Q: The target is a glutathione S-transferase N-terminal domain-containing protein from Acidobacteriota.

Target sequence: MANIKMYTTTWCGDCRSAKRFLRERGISYEEINIEEQEGAAEYVMSVNGGKRKVPTFEIDGRAFDLSPYDERKLRDELGLL

Starting antibody Fv, each chain numbered sequentially: VH: QVQLQQSGADLVRPGASVKLSCTASGFTSTKNFFHWVKQRPEQGLEWIGRIFLGNGDTKYAPKFQDKATLTADTSSNTAYLQLSSLTSEDTAVYYCGRNHVINSWGQGTTLTVSS VL: DIVMTQSQKLMSTSVGDRVSITCKASQIVYFIVAWYQQKPGQSPKPLIYLASNRFTGVPDRFTGSGSGTDFTLTINNVQSDDLADYFCLQTFQDPNTFGAGTKLELK

Predicted structure:
């Protein structure tokens, strides 16, 4: 199973929505708070055209954002129906 | 996973232009970056640039800014590298790569520029 | 431009050894470094991304470490199949830049 990383901030409604979707389906993820880990905000900006978008997901070297949260986009990116 | 299939080897004369292609297949419903990389035996790997398939945004390494043009066709999930005013320095293997941290590489296209 | 320096161009090793290949960035790239393996006539094969994460399918004997400017790829229990060129790539800043590579050969 591919490791899912989710880059978040502490106060993030879109992040909470994404976490709920994954938890309801038993999908594991590693949460990385970009305010706490050195370089994480810089990485998020590097994959989002310089913008600090959260949540940003990374799966096996592929990155995408859900800012704002979009369940259809998340399903498509994860290959879910 | 995603497979990247590149166009075949090409032999061209100096001064001409060439357009190389890279097509992604597999679970590629999402828009993402395509990178182009040049490799010569003595020069190592050089990043040419990248294109974001979704909106066509490009970034180039400065040394390739007047040599390379990156385009894409979203409907066919294909990225293109056009090289202009070819010289012997352009003889190389050209790779495409996908995603910001390249997690998939094409098989490479050998370009030979010869009189 | 960020220069990625692999100070060892050639390393000789034996099957079963532990080998460490280094890569140094000329300025901070945080953890945004990947490692690739390349054998003659083949395209690069992904090994490590974001300094320390193995790509899917990469054996556990490959590990990555480091952050900031200093990065290391470690190969434990070297196998004959691991004899190849290894190079790092930073994708933090444009232009993205590669190390010159380290060739691993059997002693």
């Amino acid at each position: 199973m591919a490791n899912i990383k989710m880059y978040t901030t502490t106060w993030c409604g879109d992040c909470r929505s994404a976490k709920r979707f994954l938890r309801e389906r038993g999908i594991s993820y590693e949460e990385i708070n970009i305010e706490e880990q050195e370089g994480a905000a810089e990485y998020v900006m590097s994959v989002n055209g310089g913008k600090r978008k959260v949540p940003t997901f990374e799966i096996d070297g592929r990155a995408f954002d859900l800012s704002p949260y979009d369940e259809r986009k998340l399903r498509d990116e994860l290959g879910l129906l | 996973q995603v497979q990247l299939q590149q166009s075949g080897a090409d032999l061209v004369r100096p001064g001409a232009s060439v357009k190389l292609s890279c097509t992604a297949s597999g679970f590629t419903s999402t828009k993402n970056f395509f990178h182009w990389v040049k490799q010569r035996p003595e020069q190592g790997l050089e990043w040419i640039g990248r294109i974001f398939l979704g909106n066509g945004d490009t970034k180039y390494a400065p040394k390739f800014q007047d040599k390379a043009t990156l385009t894409a066709d979203t409907s066919s999930n294909t990225a293109y590298l056009q090289l202009s005013s070819l010289t012997s320095e352009d003889t190389a293997v050209y790779y495409c790569g996908r995603n910001h941290v390249i997690n998939s590489w094409g098989q490479g296209t050998t370009l030979t520029v010869s009189s | 431009d960020i220069v990625m320096t692999q100070s060892q161009k050639l390393m000789s090793t034996s099957v079963g050894d532990r080998v460490s290949i280094t890569c140094k960035a000329s300025q901070i790239v945080y953890f945004i470094v990947a490692w690739y393996q390349q054998k003659p006539g083949q395209s690069p094969k992904p090994l490590i991304y974001l300094a320390s994460n193995r790509f899917t399918g990469v054996p556990d004997r490959f590990t990555g470490s480091g952050s900031g400017t200093d990065f290391t790829l470690t190969i434990n229990n070297v196998q004959s199949d691991d004899l190849a060129d290894y190079f790092c790539l930073q994708t933090f800043q444009d232009p993205n830049t590669f190390g010159a590579g380290t060739k691993l050969e059997l002693k």

A: All structures and outcomes here are computed by structure prediction rather than measured.

Q: Heavy Asn103 hydrogen-bonds to the backbone of target Asp60, and light Ile32 rests against target Tyr43. Could heavy Asn103Lys/light Ile32Tyr give the binder a tighter hold?

A: No, the predicted hold is far looser, and no reliable pose emerges. Lysine may lose the backbone bond, or tyrosine may crowd target Tyr43. The starting design remains the current lead.

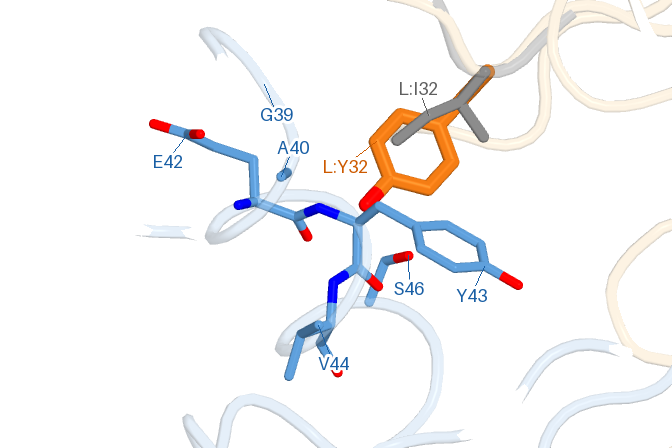
Light Ile32Tyr is laid onto the earlier pose near target Glu42 and Tyr43, with the old side chain gray, the new one orange and target residues blue. Throughout, dashed lines are the polar contacts of just the one model drawn; some don't hold up in repeat predictions, and the text doesn't count them.

Q: Light Phe31 lies against target Gly39, Ala40 and Tyr43, and light Phe55 against target Asp60. Does light Phe31Leu/Phe55Met disrupt association?

A: Yes, predicted association is severely disrupted, leaving the binder's placement uncertain. Both substitutions remove flat rings that may fit these surfaces well, but their effects cannot be separated.

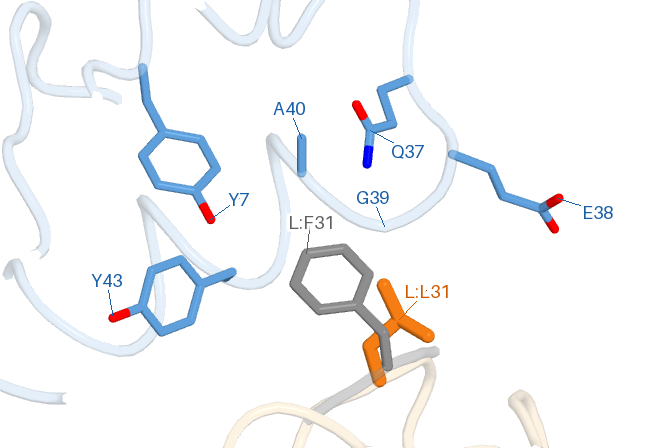
Light Phe31Leu is shown with target Gly39, Ala40 and Tyr43.

Q: Heavy Asn32 grazes target Arg62 and Ala63, while heavy Asn103 bonds to target Asp60's backbone. Does heavy Asn32Asp/Asn103Glu strengthen binding?

A: No, predicted binding gets much weaker, without a dependable pose. Glutamate cannot donate a hydrogen bond as asparagine does, and it brings negative charge near target Asp60. That is plausible as a cause, though two residues change.

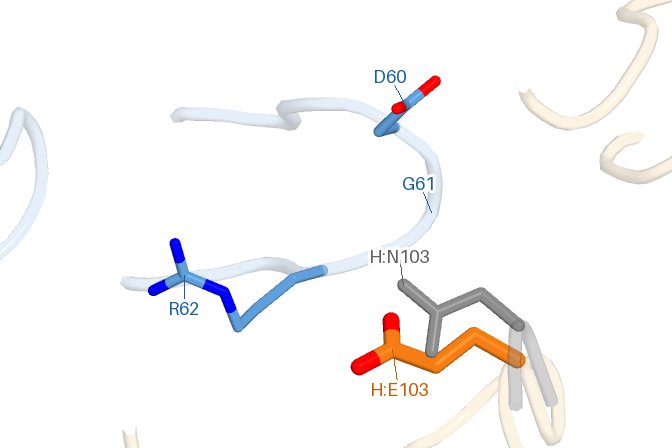
Heavy Asn103Glu is shown with target Asp60, Gly61 and Arg62.

Q: Heavy Asn99, in CDR-H3, leans on target Arg62, which heavy Asn32 also brushes. Summarise the binding consequence of heavy Asn32Asp/Asn99Thr.

A: Predicted binding is essentially unaltered, so the current lead stays. Heavy Thr99 keeps the Arg62 contact and hydrogen-bonds to target Gly61's backbone, while heavy Asp32 only skims Arg62. Aspartate seems tolerable here, which points suspicion at heavy Glu103 in the previous candidate.

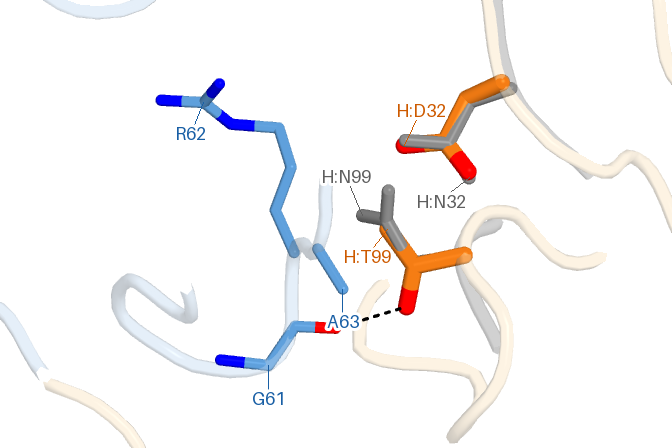
Heavy Asn32Asp/Asn99Thr is shown with target Gly61, Arg62 and Ala63.

Q: Light Leu50, in CDR-L2, sits against target Tyr43 and Glu58. In your opinion, does light Leu50Pro push affinity up or down?

A: Down, the prediction says. Proline only brushes target Lys5 and Glu58. Light Asn53 gains contact with Lys5, but hydrogen bonds from light Tyr49 to Glu58 and heavy His100 to target Ser46 disappear. Proline probably lacks the reach to cover target Tyr43 and may distort the loop.

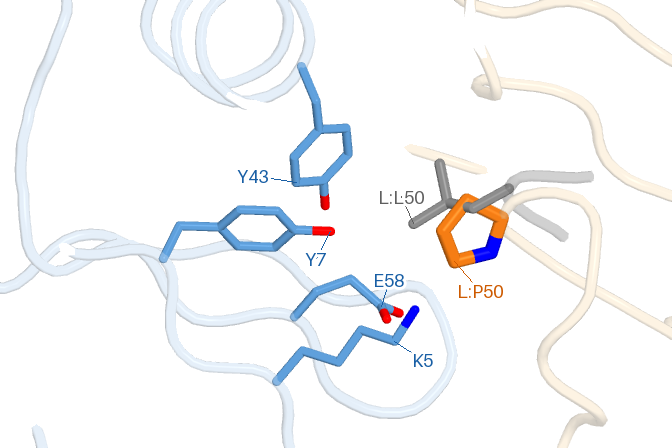
Light Leu50Pro is shown with target Lys5, Tyr43 and Glu58.

Q: Could heavy Asn99Gly, removing the side chain that meets target Arg62, tighten the hold?

A: No, the modelled hold is far looser, with no trustworthy pose. Since the threonine candidate holds up, asparagine itself seems dispensable. Glycine may leave a gap or make CDR-H3 too flexible.

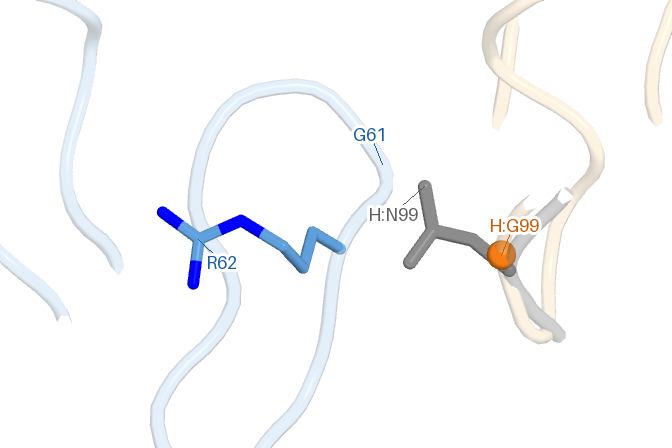
Heavy Asn99Gly is shown with target Gly61 and Arg62.

Q: Heavy Lys31 has no lasting target contact, and light Phe92 touches target Glu42. Does heavy Lys31Ser/light Phe92Leu disrupt association?

A: No, predicted association is promoted, and this becomes the current lead. Heavy Ser31 hydrogen-bonds to target Glu77, heavy Asn32 settles against target Arg62, and light Leu92 keeps the Glu42 contact. The small serine may let CDR-H1 approach more closely, but either substitution could supply the gain.

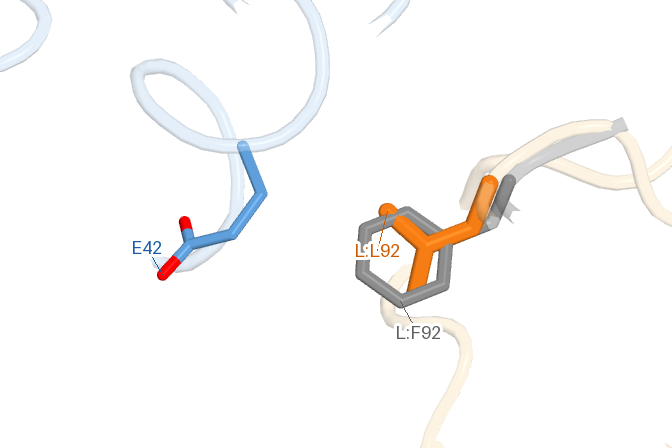
Light Phe92Leu is shown with target Glu42.

Q: With heavy Ser31 bonded to target Glu77 and heavy Asn32 against target Arg62, does heavy Ser31Ala/Asn32Asp strengthen binding?

A: No, predicted binding stays about the same, and the current lead is kept. Heavy Ala31 lightly contacts target Ala63, Phe64 and Glu77, and heavy Asp32 grazes Arg62 and Ala63. The serine's hydrogen bond appears optional, unless aspartate's attraction to Arg62 offsets its loss.

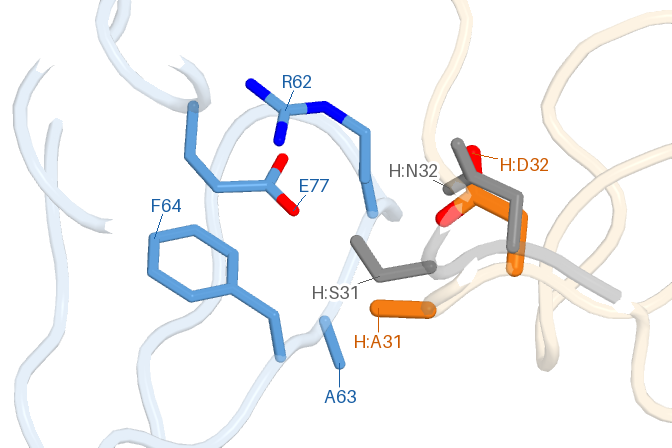
Heavy Ser31Ala/Asn32Asp is shown with target Arg62, Ala63, Phe64 and Glu77.

Q: Light Leu92, in CDR-L3, rests on target Glu42. Summarise the binding consequence of light Leu92Asn.

A: Reduced binding is predicted. Asparagine just skims target Glu42 and Ser46, and heavy Ser31 and Asn32 lose their contacts with target Glu77 and Arg62. Phenylalanine and leucine both sit firmly here, so a nonpolar side chain probably suits the carbon stretch of Glu42.

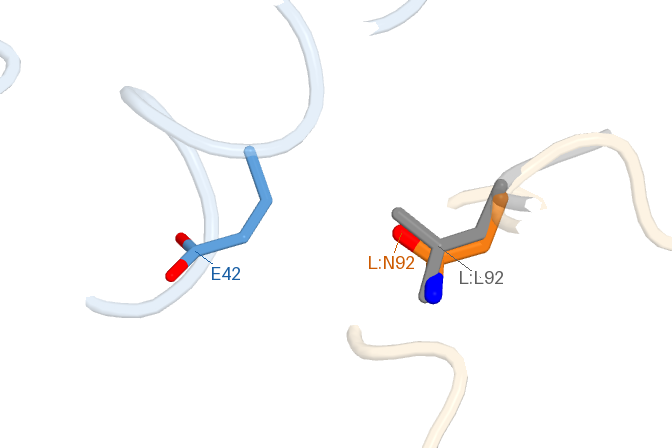
Light Leu92Asn is shown with target Glu42.

Q: Heavy Phe52, in CDR-H2, makes no consistent target contact. Would you expect heavy Phe52Arg to push affinity up or down?

A: Up, by prediction, making this the current lead. Arginine hydrogen-bonds to the backbone of target Val47. Its long, donor-tipped side chain likely reaches a carbonyl that phenylalanine cannot engage.

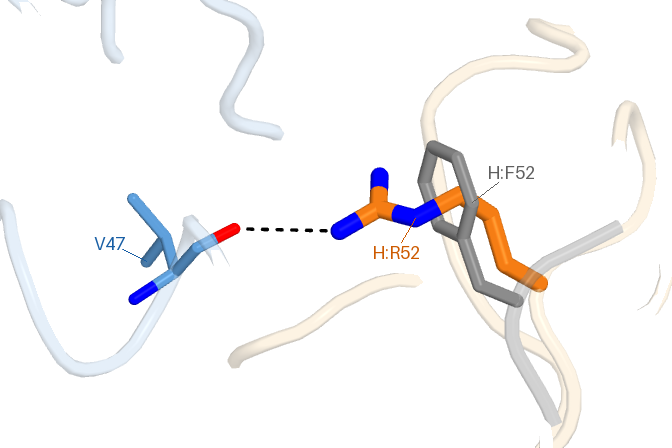
Heavy Phe52Arg is shown with target Val47.

Q: Heavy His100 contacts target Ser46 and Val47, hydrogen-bonding to Ser46. Light Tyr30 covers target Glu38, Gly39 and Glu42, hydrogen-bonding to Glu42. Could heavy His100Met/light Tyr30Lys tighten the hold?

A: No, the computed hold is much looser. Methionine keeps both contacts without the bond, while lysine forms a salt bridge with Glu38 and touches Gly39 but leaves Glu42. Heavy Phe33 meets Val47, and heavy Arg52 loses its bond there. The salt bridge apparently cannot repay these combined losses.

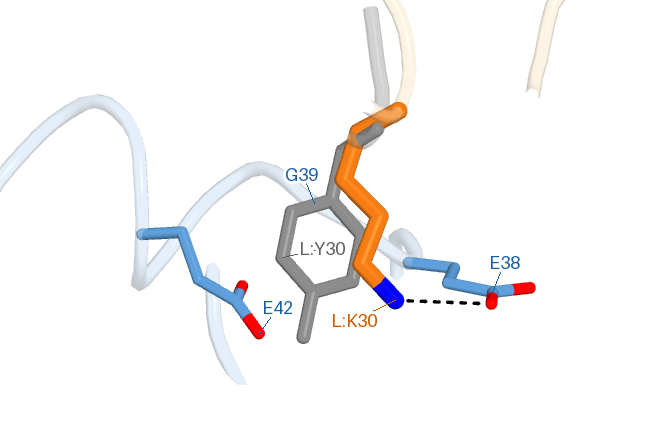
Light Tyr30Lys is shown with target Glu38, Gly39 and Glu42.

Q: Heavy Asn99 touches target Arg62. Light Tyr49, a framework residue, lies along target Glu58, Asp60 and Gly61 and hydrogen-bonds to Glu58. Does heavy Asn99Ala/light Tyr49Val disrupt association?

A: No, association is predicted to improve, and this is now the current lead. Alanine keeps the Arg62 contact, while valine only brushes Glu58 and Gly61. Heavy His100 leaves target Ser46 and forms a backbone-to-backbone hydrogen bond with Gly61. The smaller side chains may together let CDR-H3 settle against that target loop.

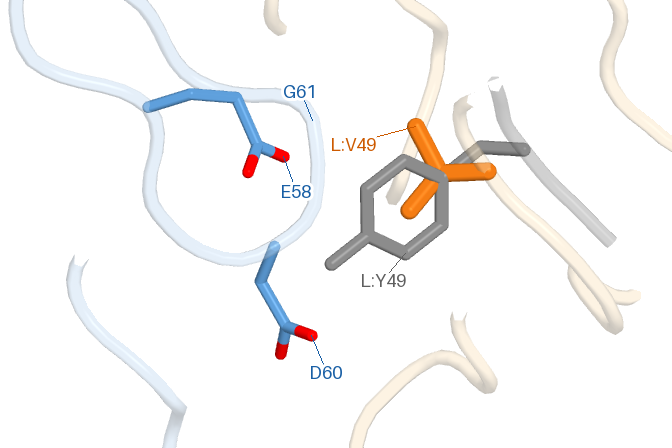
Light Tyr49Val is shown with target Glu58, Asp60 and Gly61.

Q: Light Phe55 lies against target Asp60. Does light Phe55Leu strengthen binding?

A: No, modelled binding gets far weaker. Leucine still touches Asp60, and heavy His100 and Asn103 gain contacts with target Ser46 and Gly61, respectively. However, heavy Ser31 loses target Glu77, and heavy Asn32 and Ala99 lose target Arg62. The ring may set the binder's overall angle, which would also fit the earlier methionine candidate.

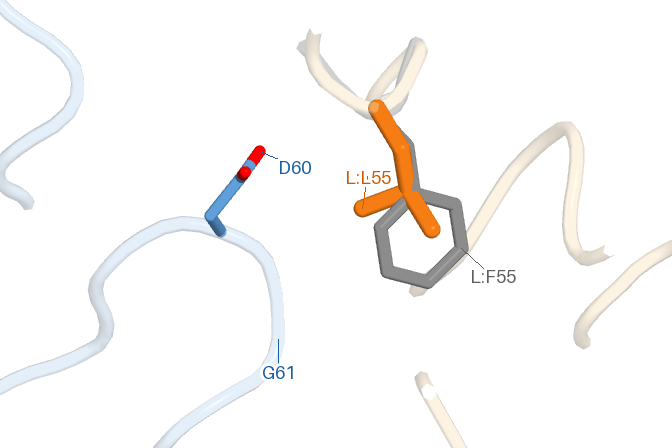
Light Phe55Leu is shown with target Asp60 and Gly61.

Q: Light Leu50 meets target Tyr43 and Glu58, and light Thr56 hydrogen-bonds to target Asp60 through backbone and side chain. Summarise the binding consequence of light Leu50Phe/Thr56Phe.

A: Greatly reduced binding is predicted. Light Phe50 keeps only Tyr43, and light Phe56 finds no stable contact. Heavy Arg52 and Arg98 gain bonds to the backbones of target Ala63 and Asp60, but heavy Ala99 slides from target Arg62 to Gly61, and heavy His100 and Val101 lose their backbone bonds with Gly61. Losing threonine's grip or adding bulk probably shifts the interface.

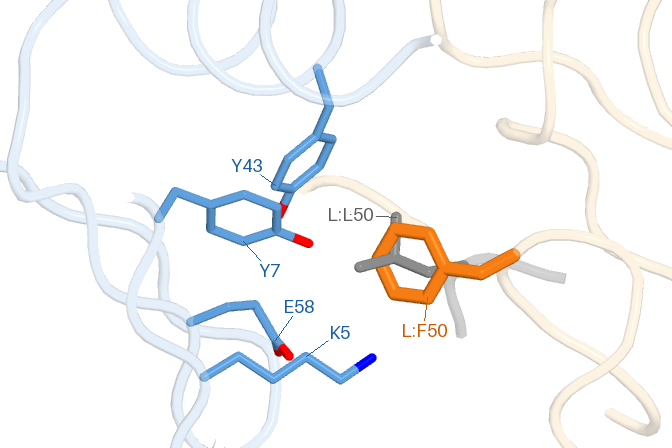
Light Leu50Phe is shown with target Lys5, Tyr7, Tyr43 and Glu58.

Q: Light Tyr30 spans target Glu38, Gly39 and Glu42, bonding to the last. What is your view of light Tyr30Leu: affinity up or down?

A: Sharply down in the prediction, with no credible pose. Leucine lacks both the broad ring and the hydroxyl, and either could matter.

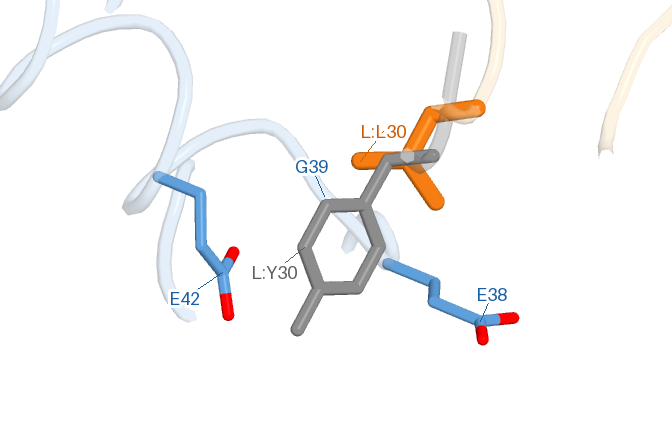
Light Tyr30Leu is shown with target Glu38, Gly39 and Glu42.

Q: Heavy Phe27 lies against target Arg62, Asp76 and Glu77, and heavy Ala99 also touches Arg62. Could heavy Phe27Leu/Ala99Leu tighten the hold?

A: No, a far looser hold is expected, and the pose is unresolved. Removing the ring may cost a favorable contact with arginine, or leucine may overfill heavy position 99.

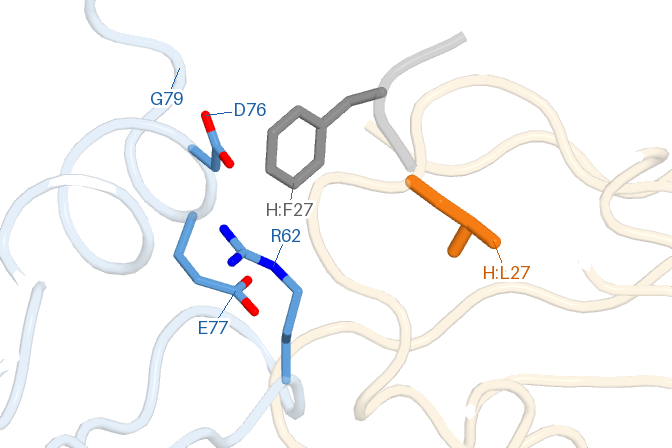
Heavy Phe27Leu is laid onto the earlier pose near target Arg62, Asp76 and Glu77.

Q: Does light Tyr30Ile, replacing the ring over target Glu38, Gly39 and Glu42, disrupt association?

A: Yes, predicted association is badly disrupted, with no convincing placement. As with leucine, hydrophobicity alone seems unable to replace tyrosine's shape and hydrogen bond.

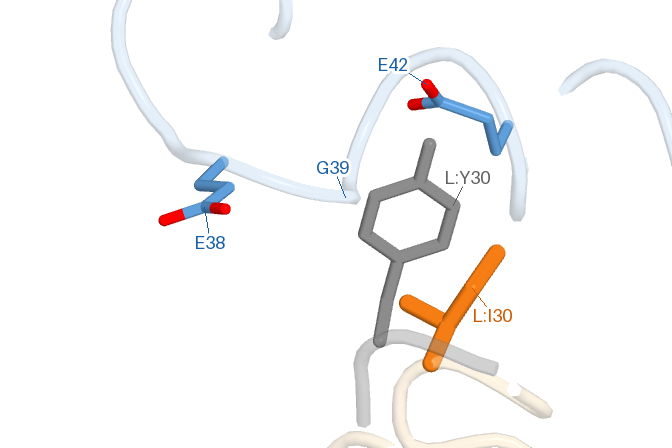
Light Tyr30Ile is shown with target Glu38, Gly39 and Glu42.

Q: Which design is best overall?

A: The current lead, carrying heavy Lys31Ser/Phe52Arg/Asn99Ala and light Tyr49Val/Phe92Leu. It is predicted to bind far better than the start, with a confidently modelled interface.

Its sequence: VH: QVQLQQSGADLVRPGASVKLSCTASGFTSTSNFFHWVKQRPEQGLEWIGRIRLGNGDTKYAPKFQDKATLTADTSSNTAYLQLSSLTSEDTAVYYCGRAHVINSWGQGTTLTVSS VL: DIVMTQSQKLMSTSVGDRVSITCKASQIVYFIVAWYQQKPGQSPKPLIVLASNRFTGVPDRFTGSGSGTDFTLTINNVQSDDLADYFCLQTLQDPNTFGAGTKLELK

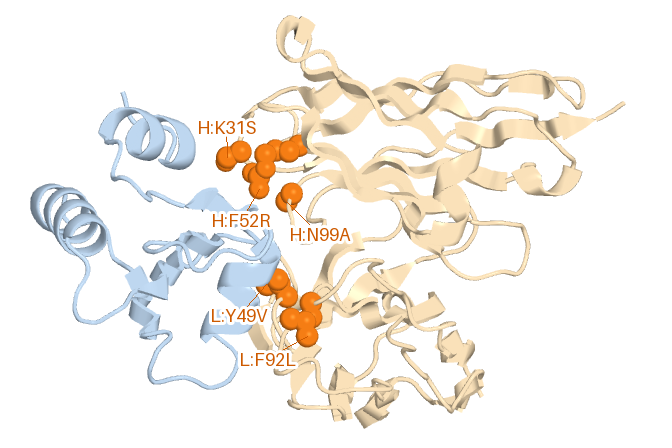
The final complex shows the target in pale blue, the binder in pale orange and side chains differing from the start as orange spheres.

Q: What does this target want from a binder?

A: On the light chain, the predictions favor aromatic Tyr30 over target Glu38, Gly39 and Glu42, Phe55 against Asp60, Leu50 across Tyr43 and Glu58, and a nonpolar residue at 92 against Glu42. On the heavy chain, they favor Arg52 reaching target Val47's backbone and a small side chain at 99 beside Arg62, with His100 and Val101 bonding through their backbones to Gly61. Small residues at heavy 31 and light 49 also suit, though each gain comes from a paired substitution.

Heavy Phe27 and Asn103 and light Phe31, Ile32 and Thr56 look worth keeping, but the evidence again comes only from pairs. The predictions most clearly disfavor aliphatic replacements for the rings at light 30 and 55, glycine at heavy 99, proline at light 50 and asparagine at light 92.